# Side-chain swaps in an antibody Fv against a Cellulomonas CPCC domain protein

Target sequence: MAGAYGWTTAPDADACRVCGWDLGEPGWTQEPQYVICPCCGAEAGVDDLDERMARAYLIRWIAGGGRWFAAAERPARWSLTSHLSRVGLSVSRAEFPRS

Starting Fv: VH: DVQLQESGPSLVKPSQTLSLTCSVTGDSVRTGYWSWIRKFPGNRLEYMGYVFNQGRTYYNPSLKSRISITRDTSKNQYYLDLNSVTTEDTATYYCANRPLDYWGQGTLVTVSA VL: DIVLTQSPATLSVTPGNSVSLSCRASQSVSFKLHWYQQKSHESPRLLIKYASTLASGIPSRFRGRGRGTRFRLSINSVETEDFGMYFCQQTGGLPFTFGGGTKLEIK

The target is a cysteine-rich CPCC domain-containing protein from Cellulomonas. All structures and binding outcomes described here are computed, and none is measured. Numbering is sequential along each chain rather than by an antibody scheme, and binder residues are marked heavy or light.

The site centers on target strand residues Tyr34, Val35, Ile36, Gly41 and Glu43. Surrounding target loops supply acidic side chains (Asp14, Asp22, Glu25, Asp47) and nonpolar ones (Leu23, Val46, Phe69, Ala70), and a helix adds Glu73. Each design is built on and compared with the template, the best design so far, which is initially the starting Fv.

## Light Phe31 to Val

Light Phe31, in CDR-L1, rests against target Val46. When it is swapped for Val, predicted affinity increases, and this design becomes the template.

The smaller side chain only grazes Val46. Neighboring light Lys32 gains a hydrogen bond to the backbone of target Gly41, while heavy Arg56 loses a salt bridge to target Glu25. Removing the ring may give the lysine room to settle against the target.

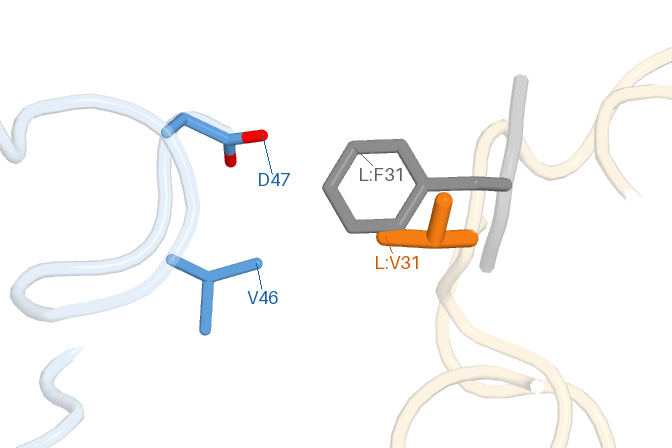
Light Phe31 to Val beside target Val46 and Asp47, with the old side chain in gray, the new one in orange and target residues in blue. In every panel, a dashed line is a polar contact in that particular model; the text goes by what most predictions agree on, which may be fewer bonds.

## Light Gly93 to Arg

Arg replaces light Gly93, a CDR-L3 residue in marginal contact with target Phe69. The design comes out behind in the prediction.

Contact with Phe69 stays marginal despite the long side chain. Light Phe96 now meets that ring, but light Lys32 loses its bond to target Gly41. The arginine finds no acidic partner and may disturb how the light chain sits.

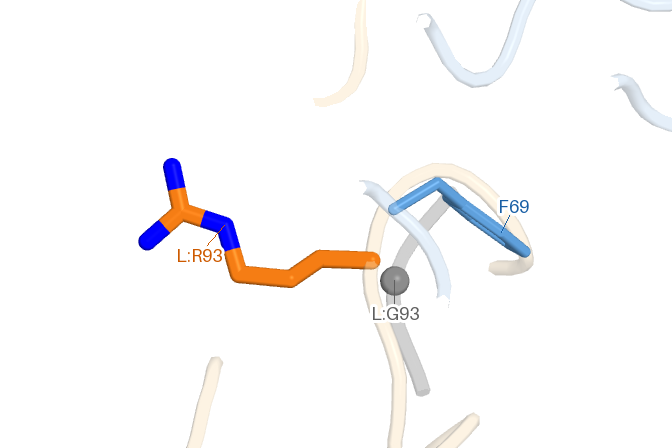
Light Gly93 to Arg, shown with target Phe69.

## Light Gly92 to Glu

The adjacent light Gly92, which also just brushes target Phe69, becomes Glu. Predicted binding is essentially unchanged, so the template is retained.

The glutamate makes the same faint contact, and light Phe96 again comes against Phe69. This position probably tolerates an acid because it contributes little to the interface.

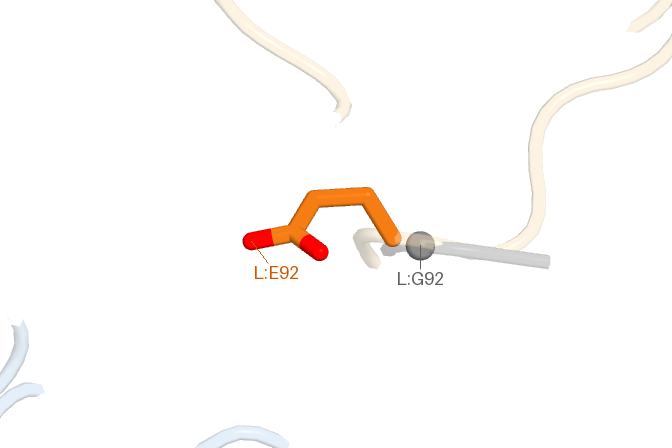
Light Gly92 to Glu, with no target residue near enough to draw.

## Light Thr91 to Asp

Light Thr91, another CDR-L3 residue at the fringe of target Phe69, is changed to Asp. The swap is computed to be unfavorable.

The new carboxylate lies close to target Glu43, and the bond from light Lys32 to target Gly41 disappears. Repulsion between the two acids is the likely cause, and would explain why a negative charge costs more here than one position along.

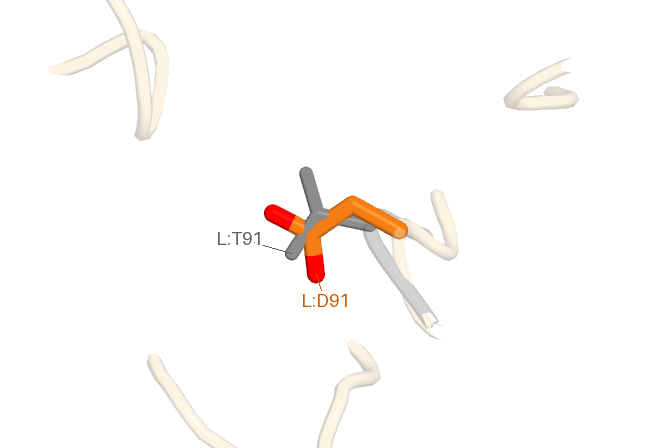
Light Thr91 to Asp, with no target residue within drawing range.

## Heavy Tyr33 to Ile

In CDR-H1, heavy Tyr33 hydrogen-bonds to the backbone of target Ile36. With Ile in its place, predicted binding is much weaker.

The replacement keeps no consistent contact with the target. It is shorter and has no hydroxyl, which suggests that the position depends on a polar group reaching the target strand.

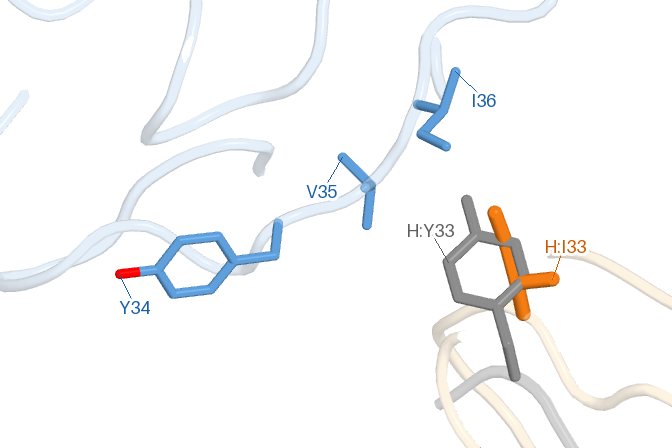
Heavy Tyr33 to Ile, shown with target Tyr34, Val35 and Ile36.

## Heavy Arg98 to Val

Heavy Arg98 in CDR-H3 lies against target Ile36 and forms a salt bridge with target Glu43. Swapping it for Val decreases predicted affinity.

Both contacts vanish and nothing stable replaces them. Arginine appears to serve twice here, with its long stem covering a nonpolar residue and its charged tip pairing with an acid.

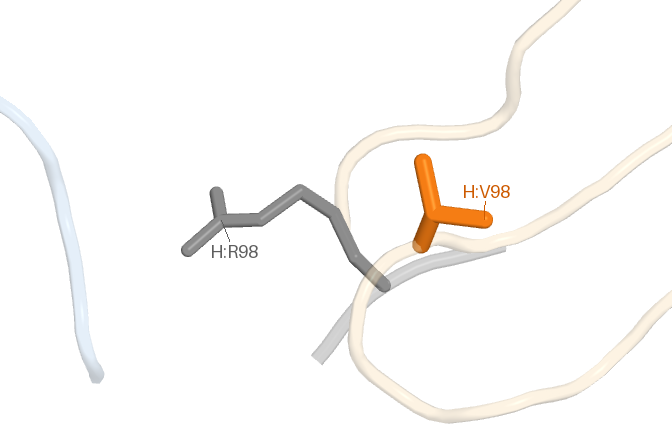
Heavy Arg98 to Val, with the old binder overlaid on the new pose and no target residue close enough to show.

## Light Tyr50 to Phe

Light Tyr50, in CDR-L2, sits against target Glu43 and Val46 and hydrogen-bonds to Glu43. Changing it to Phe removes only the hydroxyl. In the prediction, this design falls behind the template.

The ring still contacts both residues, but the hydrogen bond is gone. So small a chemical change points to that bond as a contribution in its own right.

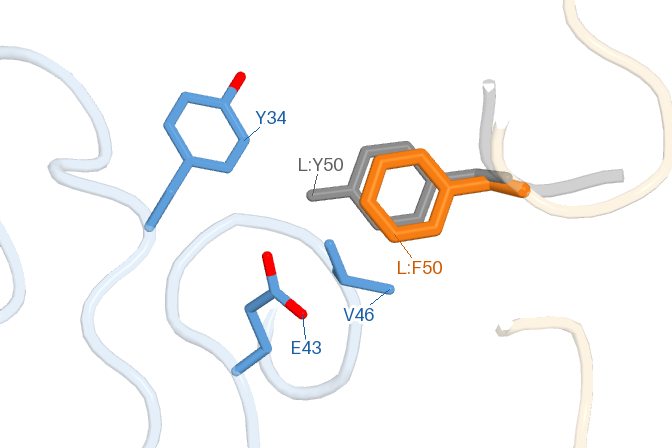
Light Tyr50 to Phe among target Tyr34, Glu43 and Val46.

## Light Leu94 to Trp

Trp replaces light Leu94, the CDR-L3 residue nestled against target Phe69 and Ala70. Predicted affinity decreases sharply.

The indole keeps Phe69 but loses Ala70. Heavy Tyr58 picks up target Ala70 and Glu73, and heavy Arg56 bonds to the backbone of target Leu23. These additions may reflect an interface shifting around an oversized side chain, so new contacts need not mean a better fit.

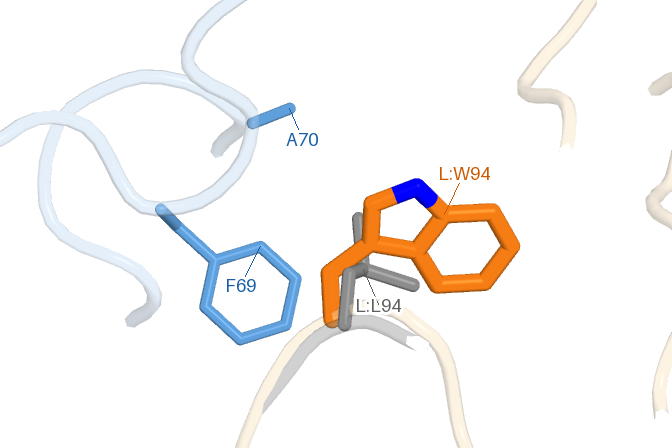
Light Leu94 to Trp beside target Phe69 and Ala70.

## Heavy Asn53 to Ser and heavy Gln54 to Arg

Two CDR-H2 residues change together. Heavy Asn53, which touches and hydrogen-bonds to target Glu25, becomes Ser, and heavy Gln54, which bonds to the backbone of target Gly24, becomes Arg. Predicted binding is stronger, and both swaps enter the template.

The serine keeps the bond to Glu25, while the arginine lies along Gly24 and forms salt bridges with target Asp14 and Asp22. New hydrogen bonds join the heavy Gly32 backbone to target Glu25 and heavy Arg56 to the target Leu23 backbone, and light Tyr50 gains contact with target Tyr34. Placing a positive charge between two acids is a plausible source of the gain, although neither swap is tested alone.

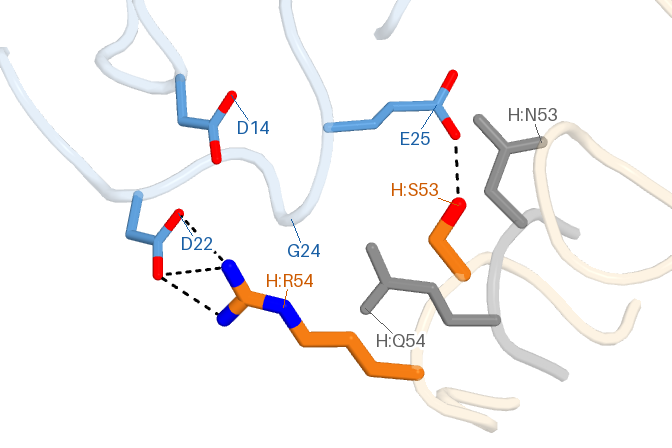
Heavy Asn53 to Ser and heavy Gln54 to Arg, with target Asp14, Asp22, Gly24 and Glu25.

## Light Lys32 to Pro

Light Lys32 in CDR-L1 forms salt bridges with target Glu43 and Asp47, bonds to the target Gly41 backbone and leans on target Val46. Its swap to Pro is computed to be strongly unfavorable.

The Fv can no longer be placed reliably on the target, so new contacts cannot be assigned. Loss of the charged amine probably removes an anchor, and proline may also distort the loop.

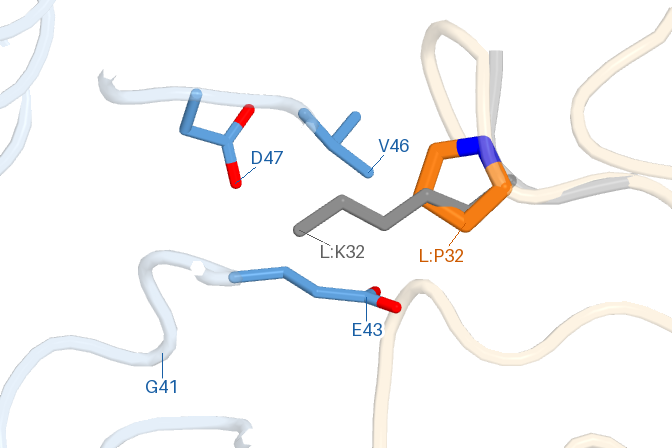
Light Lys32 to Pro, overlaid on the template's pose, with target Gly41, Glu43, Val46 and Asp47.

## Heavy Tyr50 to Arg

Heavy Tyr50 in CDR-H2, which makes only glancing contact with target Glu73, becomes Arg. This design comes out far behind in the prediction.

The arginine has no lasting target contact. Contacts around target Glu25 rearrange, heavy Tyr33 loses its bond to target Ile36, and heavy Arg54 loses its salt bridge to target Asp22. The tyrosine may matter indirectly, by supporting the residues that do engage the target.

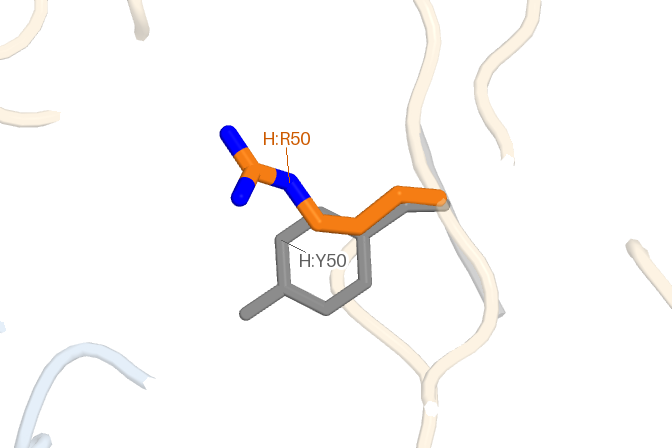
Heavy Tyr50 to Arg, with the old binder superimposed on the new pose and no target residue near enough to appear.

## Light Tyr50 to Lys

Light Tyr50, now touching target Tyr34, Glu43 and Val46 and still bonded to Glu43, is swapped for Lys. A large decrease in predicted affinity follows.

The lysine retains only Val46. Heavy Pro99 also loses target Tyr34, and light Lys32 loses its salt bridge to Glu43. Taken with the Phe design, this suggests that ring and hydroxyl both matter, and that a positive charge does not stand in for them.

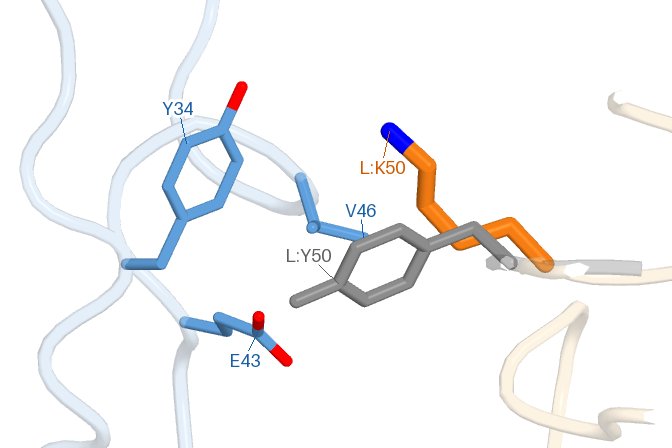
Light Tyr50 to Lys, shown with target Tyr34, Glu43 and Val46.

## Heavy Ser53 to Arg and light Lys32 to Gly

Arg replaces heavy Ser53, which hydrogen-bonds to target Glu25, and Gly replaces light Lys32, which engages target Gly41, Glu43, Val46 and Asp47. Predicted binding is far weaker.

No dependable binding arrangement emerges. The resemblance to the Pro design makes loss of the lysine a likely cause, but the effect of the new arginine cannot be separated from it.

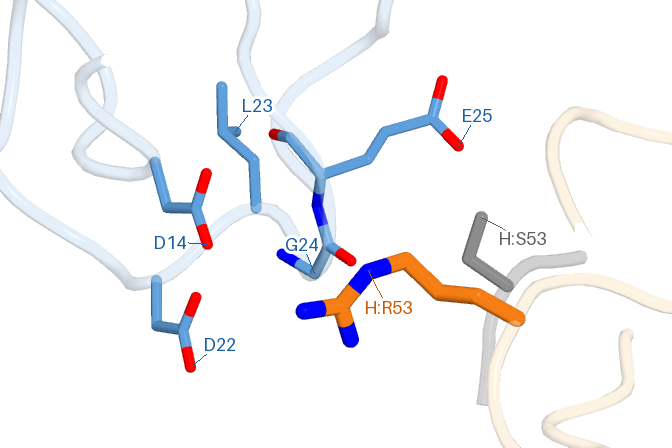
Heavy Ser53 to Arg, overlaid on the template's pose, with target Asp14, Asp22, Leu23, Gly24 and Glu25.

## Light Leu94 to Tyr

Light Leu94, in contact with target Phe69 and Ala70, is this time changed to Tyr. The swap is computed to be highly unfavorable.

Tyrosine touches the same two residues, so the contacts do not explain the loss. Together with the Trp result, it suggests that this patch fits a branched aliphatic side chain better than a large aromatic one.

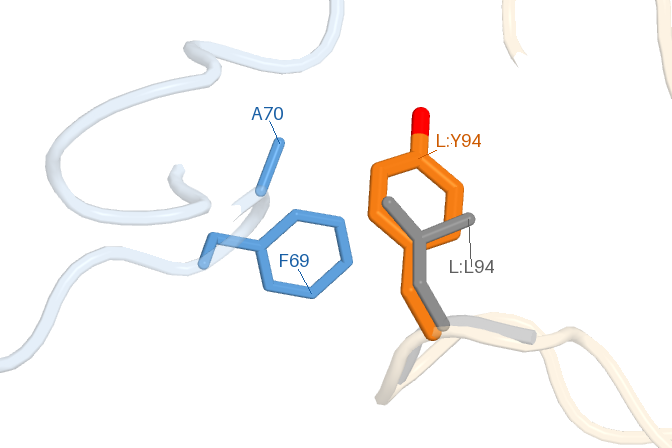
Light Leu94 to Tyr next to target Phe69 and Ala70.

## Heavy Arg56 to Phe and light Leu94 to Asp

Heavy Arg56 in CDR-H2, which bonds to the target Leu23 backbone and pairs with target Glu73, becomes Phe. Light Leu94, against target Phe69 and Ala70, becomes Asp. The prediction puts this design far behind the template.

The phenylalanine holds no persistent contact, and the aspartate only skims target Phe69 and Ala71. Heavy Pro99 loses target Tyr34, although heavy Tyr33 gains target Val35 and light Phe96 gains Phe69. Either swap could be responsible, since one removes a salt bridge and a hydrogen bond while the other puts a charge beside a nonpolar patch.

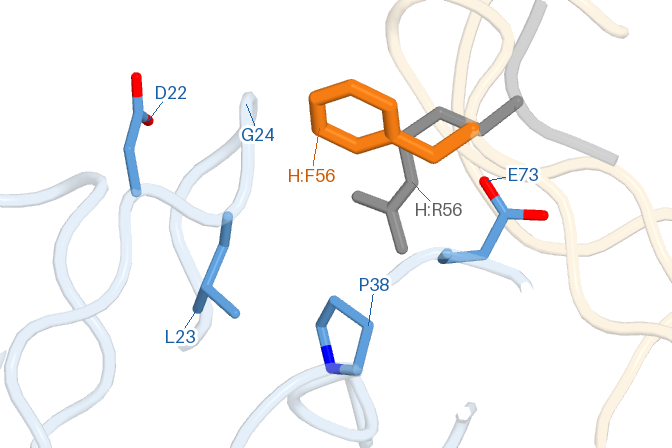
Heavy Arg56 to Phe, with target Asp22, Leu23, Gly24, Pro38 and Glu73.

## The resulting design

The best design overall carries light Phe31 to Val, heavy Asn53 to Ser and heavy Gln54 to Arg. Its predicted binding is much stronger than that of the starting Fv, and its interface is modelled with confidence.

Final Fv: VH: DVQLQESGPSLVKPSQTLSLTCSVTGDSVRTGYWSWIRKFPGNRLEYMGYVFSRGRTYYNPSLKSRISITRDTSKNQYYLDLNSVTTEDTATYYCANRPLDYWGQGTLVTVSA VL: DIVLTQSPATLSVTPGNSVSLSCRASQSVSVKLHWYQQKSHESPRLLIKYASTLASGIPSRFRGRGRGTRFRLSINSVETEDFGMYFCQQTGGLPFTFGGGTKLEIK

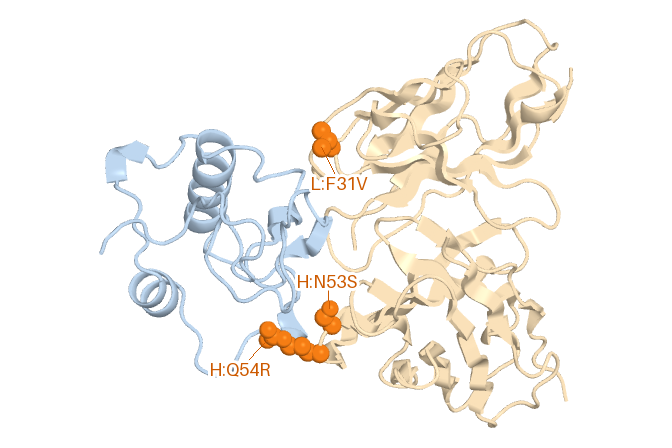
The whole final complex, with the target in pale blue, the binder in pale orange and side chains that differ from the start as orange spheres.

## What the target wants from a binder

The predictions favor positive side chains placed where they reach particular target acids: light Lys32 at Glu43 and Asp47, heavy Arg98 at Glu43, heavy Arg54 at Asp14 and Asp22, and heavy Arg56 at Glu73. Evidence for the last two, and for the small polar heavy Ser53 at target Glu25, comes only from paired swaps.

They also favor tyrosine at heavy 33 and light 50, where it hydrogen-bonds to the target Ile36 backbone and to target Glu43, respectively. Leucine at light 94 suits the target's Phe69 and Ala70 patch, and valine is preferred to phenylalanine at light 31.

The predictions argue against large aromatics at light 94, an acid at light 91 and removal of light Lys32. Positive charge alone is not enough, even on this acidic site: Arg at light 93 or heavy 50 and Lys at light 50 form no salt bridge with the target, and each weakens predicted binding.